Q: The target is a DUF5808 domain-containing protein from the Terrabacteria group, possibly just one domain of it: MNRQLQRNLVLVAAGAAVTAALAKELHKPSKARTWTGRIFGLPYDFRRPTPEKIAREFWDPDSDAFFTPHTFGVGYGVNLARVTRELRRSR

The starting design is a 92-residue minibinder: SKEELIEVIEEILEEAEEYYEEATEEGELSSQEKQAFEIIIRELELILKLVKKGFLSEKIAKGTLKEIRKVLKELMGEEEMKIIDAILEEVQ

Modelled complex:
């Protein structure tokens, strides 16, 4: 399979998930919109990101989780603090 | 057909872009509503590109358009949605 085709199909699927989450929030009365929640079992957050939140997505030393909810969008990123801690244990 | 689907996507993209530009000039959109429009427009452009190349099935593209319609219904006015829905009927 062409790498460009695979990337584009992944982007379509990600875009569809984001679109569904947007539809869910926008369907609520504007007073009830939190811009955070879950869709298809995945977390979403469309609130304005801060540098501190972005850093915590990739490096949360206080968490045992390998995966952190994305600071912006749908799904999970990787907690590198947890990965690094696991690699040190394996030595 | 594929040709009809391409025309529908192009027409919806044009309507969404036109509405977004006009509403932005009038200051009618919140930050998050602008963000939603930009995401929807980008998604429309992506599915259009892939359908034209034959890399995306018509079934998946139509399903994505249904989700896009749900967002547009909340962002656009009633008259503009009549136009969107008339366009979408062409691929039923």
């Amino acid at each position: 399979m062409n790498r460009q085709l695979q990337r584009n199909l992944v982007l379509v699927a990600a875009g569809a998930a984001v679109t569904a989450a947007l539809a869910k929030e926008l369907h609520k009365p504007s007073k009830a919109r939190t811009w955070t929640g879950r869709i298809f079992g995945l977390p979403y957050d469309f609130r304005r990101p801060t540098p501190e939140k972005i850093a915590r997505e990739f490096w949360d030393p206080d968490s045992d989780a390998f995966f952190t909810p994305h600071t912006f969008g749908v799904g999970y990123g990787v907690n590198l603090a947890r990965v690094t801690r696991e690699l040190r244990r394996s030595r | 057909s594929k040709e009809e689907l391409i025309e529908v996507i192009e027409e919806i993209l044009e309507e969404a872009e036109e509405y977004y530009e006009e509403a932005t000039e009038e200051g009618e959109l919140s930050s998050q509503e602008k963000q939603a429009f930009e995401i929807i427009i980008r998604e429309l452009e992506l599915i259009l590109k892939l359908v034209k190349k034959g890399f995306l099935s018509e079934k998946i593209a139509k399903g994505t358009l249904k989700e896009i319609r749900k967002v547009l219904k909340e962002l656009m006015g009633e008259e503009e949605m009549k136009i969107i829905d008339a366009i979408l009927e062409e691929v039923q």

Where do they meet?

A: The binder's second and third helices lie along a largely hydrophobic helical stretch of the target, from Leu5 to His27. Nearby target loops add Trp35, Phe46, Phe72 and the positively charged Arg33, Arg47 and Arg48. All structures and outcomes here are computed predictions, untested by experiment.

Q: What does p.Gln32Arg do in the binder's second helix?

A: It ranks lower than the starting design and is dropped. Gln32 rests against the target's Trp35, but the arginine has no reliable predicted placement, so contacts cannot explain the result.

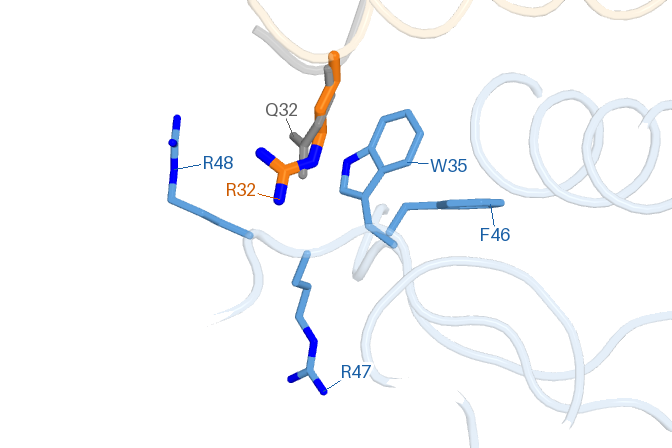
The p.Gln32Arg mutation near target Trp35, Phe46, Arg47 and Arg48, with the old side chain gray, the new one orange and target residues blue. These views use one predicted model apiece and draw its polar contacts as dashes; the text follows the consensus of the predictions, so the two can differ.

Q: And p.Phe55Gln, in the loop after that helix?

A: This ranks higher and becomes the best design so far. Phe55 leans on the target's Leu5, whereas glutamine hydrogen-bonds to the target's Asn8. An amide can both donate and accept hydrogen bonds, which may suit this partly polar end of the site.

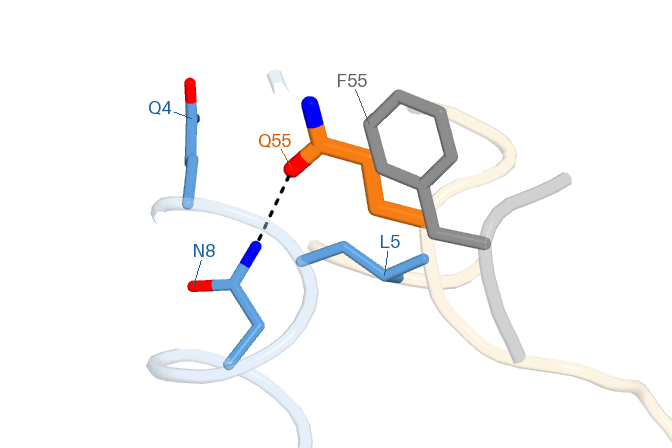
The p.Phe55Gln mutation beside target Gln4, Leu5 and Asn8.

Q: With Gln55 in place, how does p.Gln32Arg fare?

A: It ranks worse and is set aside. Arginine keeps glutamine's contact with the target's Trp35 and adds a hydrogen bond to the backbone of target Phe46. However, binder Gln55 trades its bond to Asn8 for contact with Leu5, which may offset the gain.

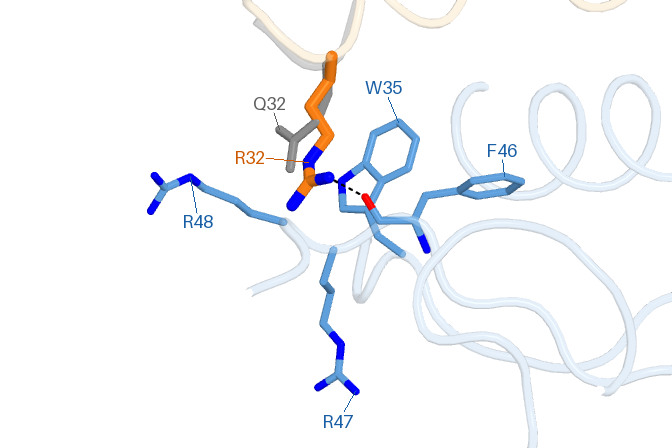
The p.Gln32Arg mutation with target Trp35, Phe46, Arg47 and Arg48.

Q: What about p.Lys70Phe with p.Glu74Lys, in the third helix?

A: The pair is predicted to diminish binding and is not kept. Lys70 only grazes the target's Ala23, while phenylalanine lies against both Ala23 and His27. Lys74 retains glutamate's contact with target Leu26 but loses its packing and hydrogen bond with His27. Binder Gln55, Leu56 and Val71 also lose contacts, to target Asn8, Val12 and Thr19 respectively. Neither mutation can be blamed alone.

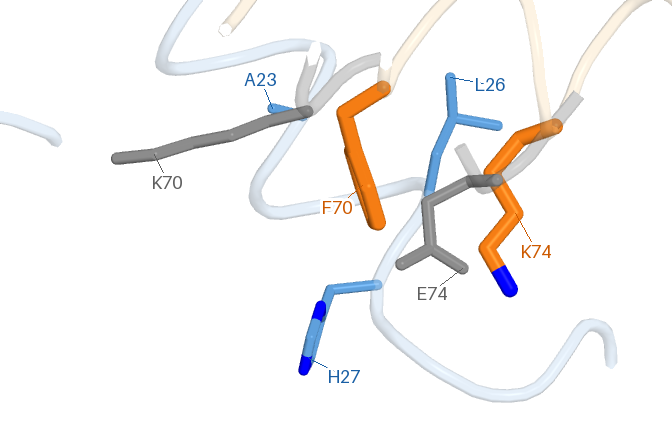
The p.Lys70Phe and p.Glu74Lys mutations facing target Ala23, Leu26 and His27.

Q: How does p.Glu33Arg do in the second helix?

A: By the model, it is less likely to bind, so Glu33 stays. The glutamate just reaches the target's Arg33. Replacing it with arginine brings like charges together, and repulsion is a plausible cause. Binder Gln55 also loses its bond to Asn8.

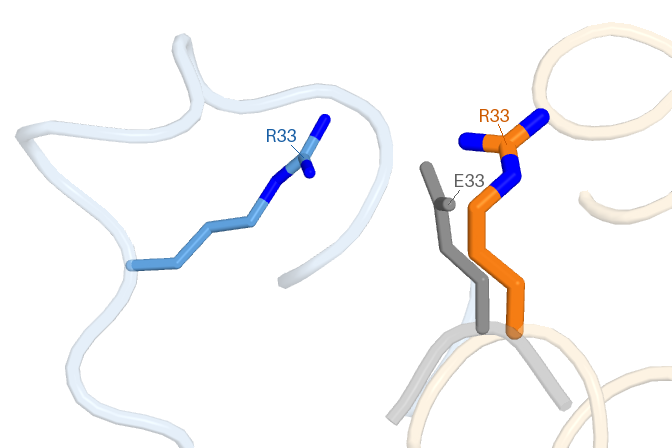
The p.Glu33Arg mutation next to the target's Arg33.

Q: What comes of p.Thr64Asn, in the third helix?

A: It ranks better and is carried forward. Threonine brushes the target's Val12, and asparagine brushes Val12 and Ala16, too little change to explain the result. Binder Glu67 newly meets target Ala20, so the benefit may be indirect.

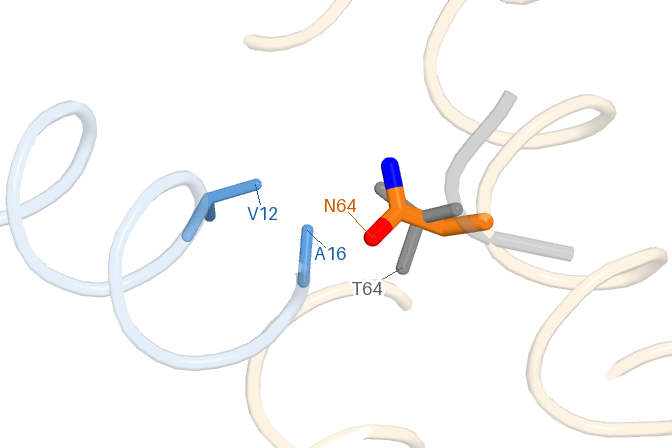
The p.Thr64Asn mutation near target Val12 and Ala16.

Q: And p.Ser31Glu together with p.Ile39Leu, in the second helix?

A: These are predicted to boost binding, and both are kept. Ser31 has no lasting target contact, but glutamate forms a salt bridge with the target's Arg48. Leucine keeps isoleucine's contacts with target Val18 and Leu22 and also reaches Phe46 and Phe72, while binder Ile40 gains Leu22. Charge pairing and hydrophobic packing could each contribute.

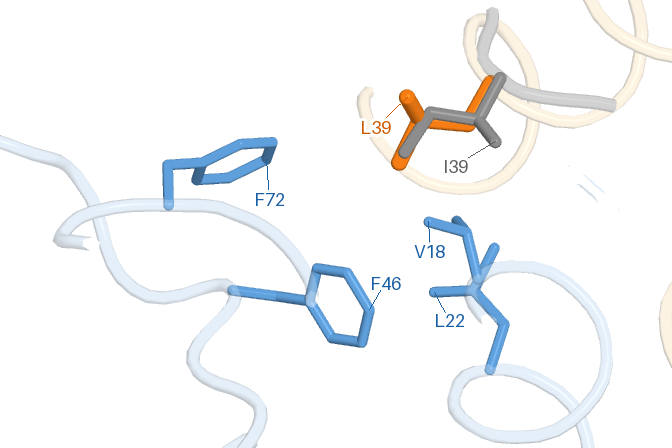
The p.Ile39Leu mutation among target Val18, Leu22, Phe46 and Phe72.

Q: What happens when p.Gln32Arg is combined with p.Gln35Met?

A: The combination ranks higher, making it the best design so far. Arg32 again keeps contact with target Trp35 and bonds to the Phe46 backbone. Binder Gln35 meets only the target's Phe72, whereas methionine nestles among Leu22, Trp35, Phe46 and Phe72. Its flexible, nonpolar chain seems suited to this aromatic pocket, although binder Leu39 gives up Val18 and Phe46. This trial alone cannot divide the credit.

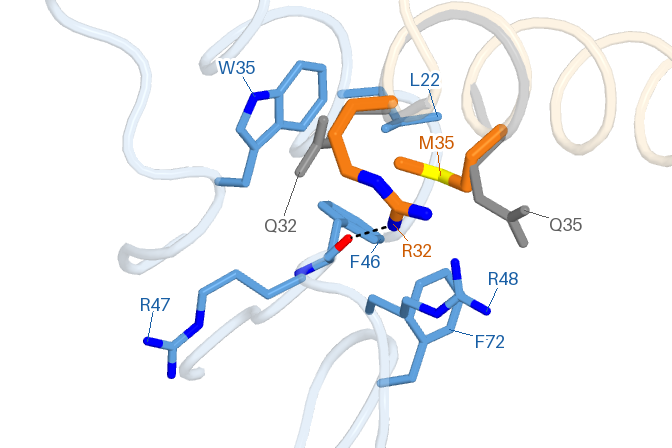
The p.Gln32Arg and p.Gln35Met mutations with target Leu22, Trp35, Phe46, Arg48 and Phe72.

Q: How about p.Glu43Arg in the second helix, with p.Ile87Leu in the fourth?

A: This ranks far lower, and both are discarded. Glu43 lies against the target's Gly15. Arginine does too, adding hydrogen bonds to target Thr19 and the backbones of Val12 and Gly15. Yet binder Leu39 loses Phe72, and binder Glu67 loses Thr19 and Ala20, so the longer side chain may disturb the surrounding fit. Neither residue at binder position 87 steadily contacts the target.

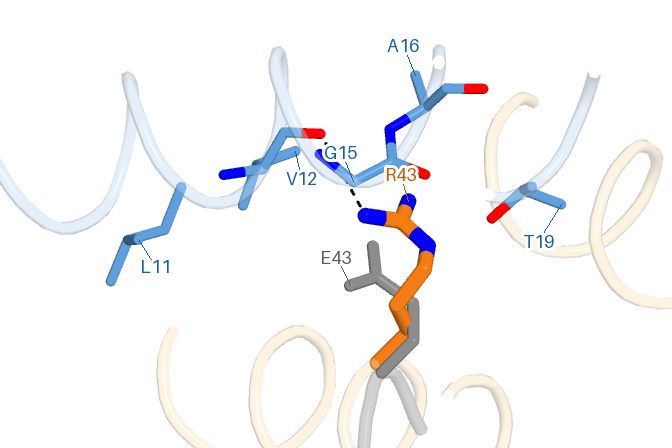
The p.Glu43Arg mutation opposite target Val12, Gly15, Ala16 and Thr19.

Q: What does p.Met35Gln show, with Arg32 left in place?

A: The reversal ranks worse, so Met35 stays. Glutamine holds on to the target's Phe72 but lets go of Leu22, Trp35 and Phe46, though binder Leu39 regains Val18. This isolates a benefit from methionine, probably from filling the hydrophobic pocket.

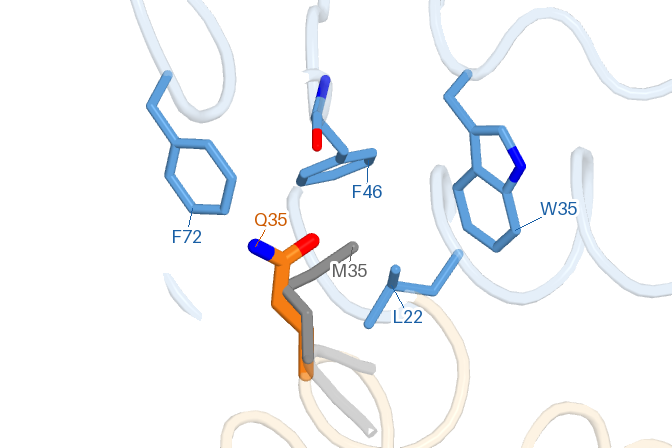
The p.Met35Gln mutation amid target Leu22, Trp35, Phe46 and Phe72.

Q: And p.Glu74Gly, in the third helix?

A: It ranks about level with the best design so far, which keeps Glu74. Glutamate touches the target's Leu26 and His27 and hydrogen-bonds to the latter, while glycine only skims Leu26. Binder Val71 picks up Leu26, perhaps compensating. The His27 bond appears dispensable.

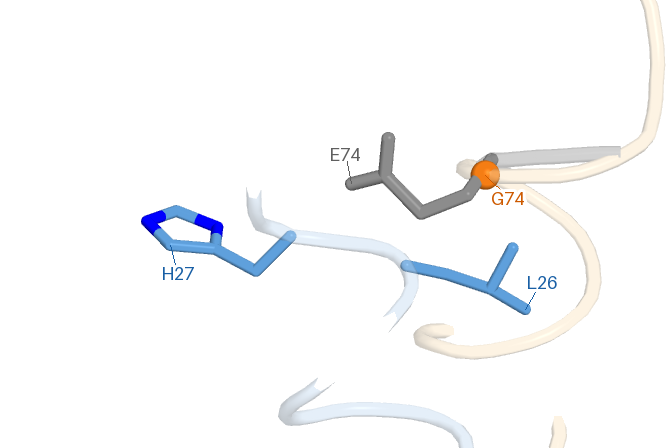
The p.Glu74Gly mutation beside target Leu26 and His27.

Q: What is the effect of p.Glu31Leu with p.Gln55Leu?

A: The design is much less likely to bind, by the model, and is dropped. Leu31 forfeits the salt bridge to target Arg48 and finds no steady partner. Leu55 rests on target Leu5, as Gln55 does by now. Binder Arg32 also loses its Phe46 bond, Glu33 a salt bridge to target Arg33, and Met35 its Leu22 contact. These losses cluster near position 31, suggesting that Glu31 anchors the region, though the mutations are not separated.

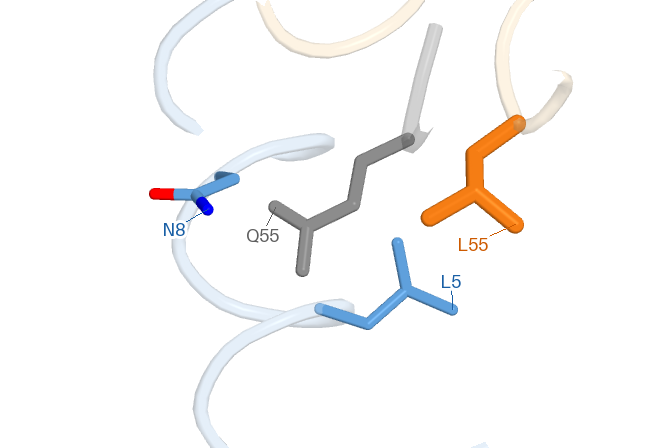
The p.Gln55Leu mutation near target Leu5 and Asn8.

Q: What does p.Glu43Arg do alone?

A: It ranks far worse and is rejected, so the earlier drop does not require p.Ile87Leu. Arginine keeps glutamate's contact with target Gly15, and adds packing and a backbone hydrogen bond at Val12. But binder Leu39 loses Phe72, and binder Ile40 and Glu67 lose Thr19. Its bulk or positive charge may fit poorly here.

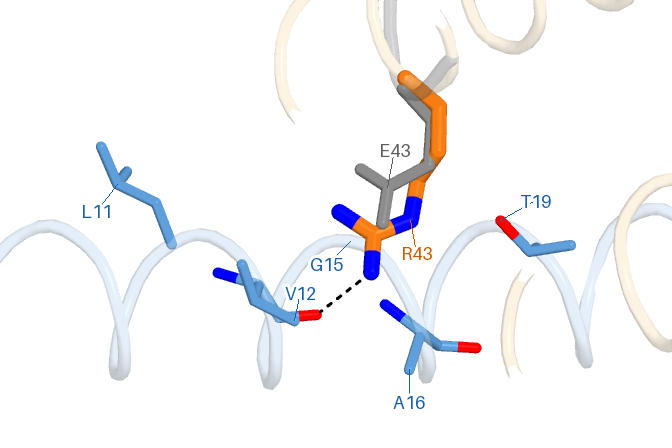
The p.Glu43Arg mutation along target Leu11, Val12, Gly15 and Thr19.

Q: And a small residue there, p.Glu43Ala?

A: That is predicted to diminish binding sharply, so Glu43 remains. Alanine loses the target's Gly15 and hardly reaches Thr19. Binder Glu33, Met35 and Leu39 lose target Arg33, Leu22 and Phe72 respectively. Glycine has no side chain and leaves a hollow on the target helix, which alanine may be too short to fill.

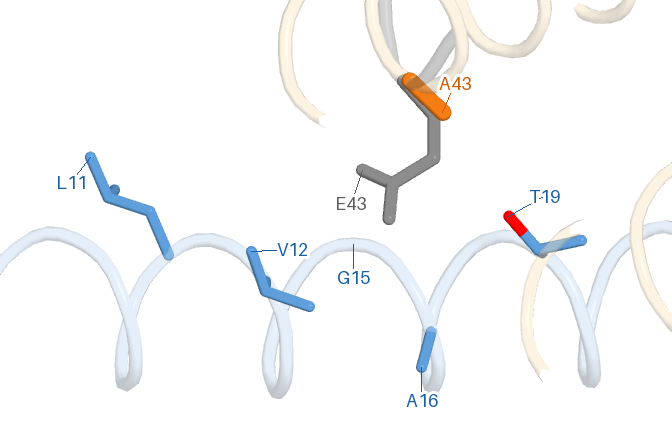
The p.Glu43Ala mutation across from target Gly15, Ala16 and Thr19.

Q: What about p.Arg32His with p.Glu43Gln?

A: The ranking is essentially unchanged, and neither is adopted. Histidine reproduces arginine's contact with target Trp35 and its bond to the Phe46 backbone. Glutamine covers target Gly15 as glutamate does, and bonds to the Val12 backbone. Unless the two effects cancel, size seems more important than negative charge at position 43. The same neighboring contacts vanish as with alanine, so those losses alone cannot explain alanine's result.

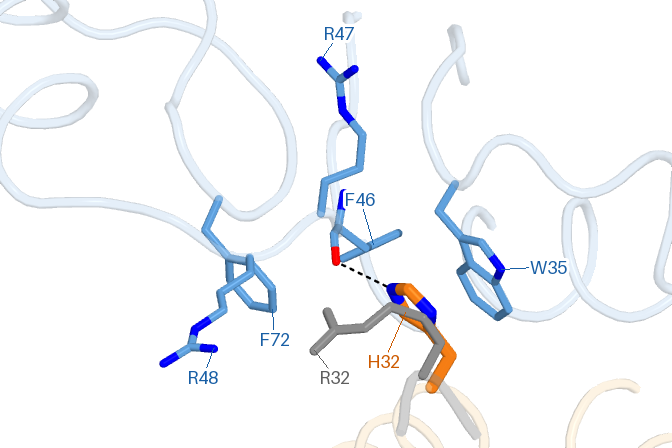
The p.Arg32His mutation with target Trp35, Phe46, Arg47 and Arg48.

Q: How does p.Leu39Ile fare?

A: It ranks about the same, and Leu39 is retained. Both side chains meet the target's Leu22 and Phe72, and isoleucine adds Val18. Either branched hydrophobic residue seems to serve, hinting that Glu31 mattered more in their joint trial.

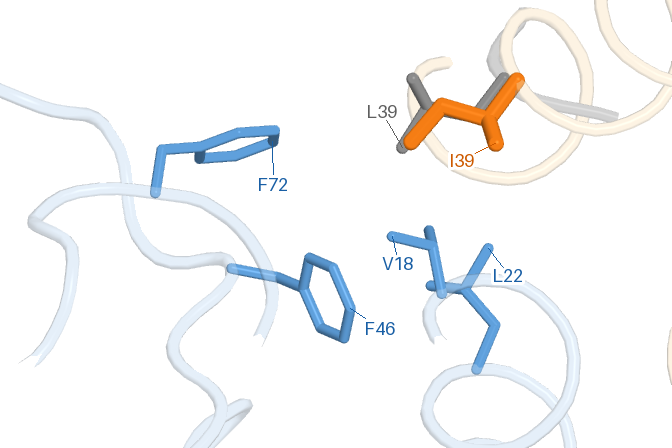
The p.Leu39Ile mutation among target Val18, Leu22, Phe46 and Phe72.

Q: Which design is best overall?

A: The one carrying p.Ser31Glu, p.Gln32Arg, p.Gln35Met, p.Ile39Leu, p.Phe55Gln and p.Thr64Asn. It ranks far higher than the start, and its interface is predicted with confidence.

Its sequence is: SKEELIEVIEEILEEAEEYYEEATEEGELSEREKMAFELIIRELELILKLVKKGQLSEKIAKGNLKEIRKVLKELMGEEEMKIIDAILEEVQ

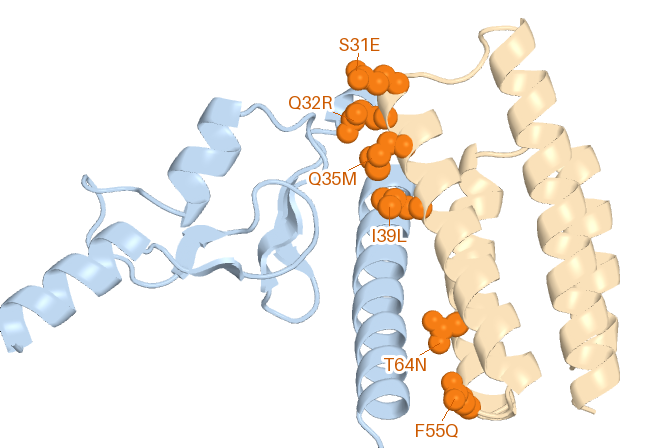
The final complex, with the target pale blue, the binder pale orange and side chains that differ from the start shown as orange spheres.

Q: What does this target want from a binder?

A: The predictions favor methionine at binder position 35, in the pocket of target Leu22, Trp35, Phe46 and Phe72, with leucine or isoleucine at 39. Binder Ala36, Ile40, Leu46, Leu50, Val71 and Leu75 supply further nonpolar packing along the target helix, though none is varied here. Position 43 favors glutamate, or probably glutamine, over target Gly15.

Around that core, the predictions favor glutamates at binder positions 31 and 33, facing target Arg48 and Arg33. Glutamine is preferred to phenylalanine at 55, and asparagine to threonine at 64. Arginine or histidine at 32 can bond to the target's Phe46 backbone, but neither shows a benefit alone, and Glu74 looks optional.

They disfavor arginine or alanine at 43, positive charge at 33 and glutamine at 35, along with the pairings of Phe70 with Lys74 and Leu31 with Leu55. An extra hydrogen bond is not enough to improve predicted binding if the surrounding fit suffers.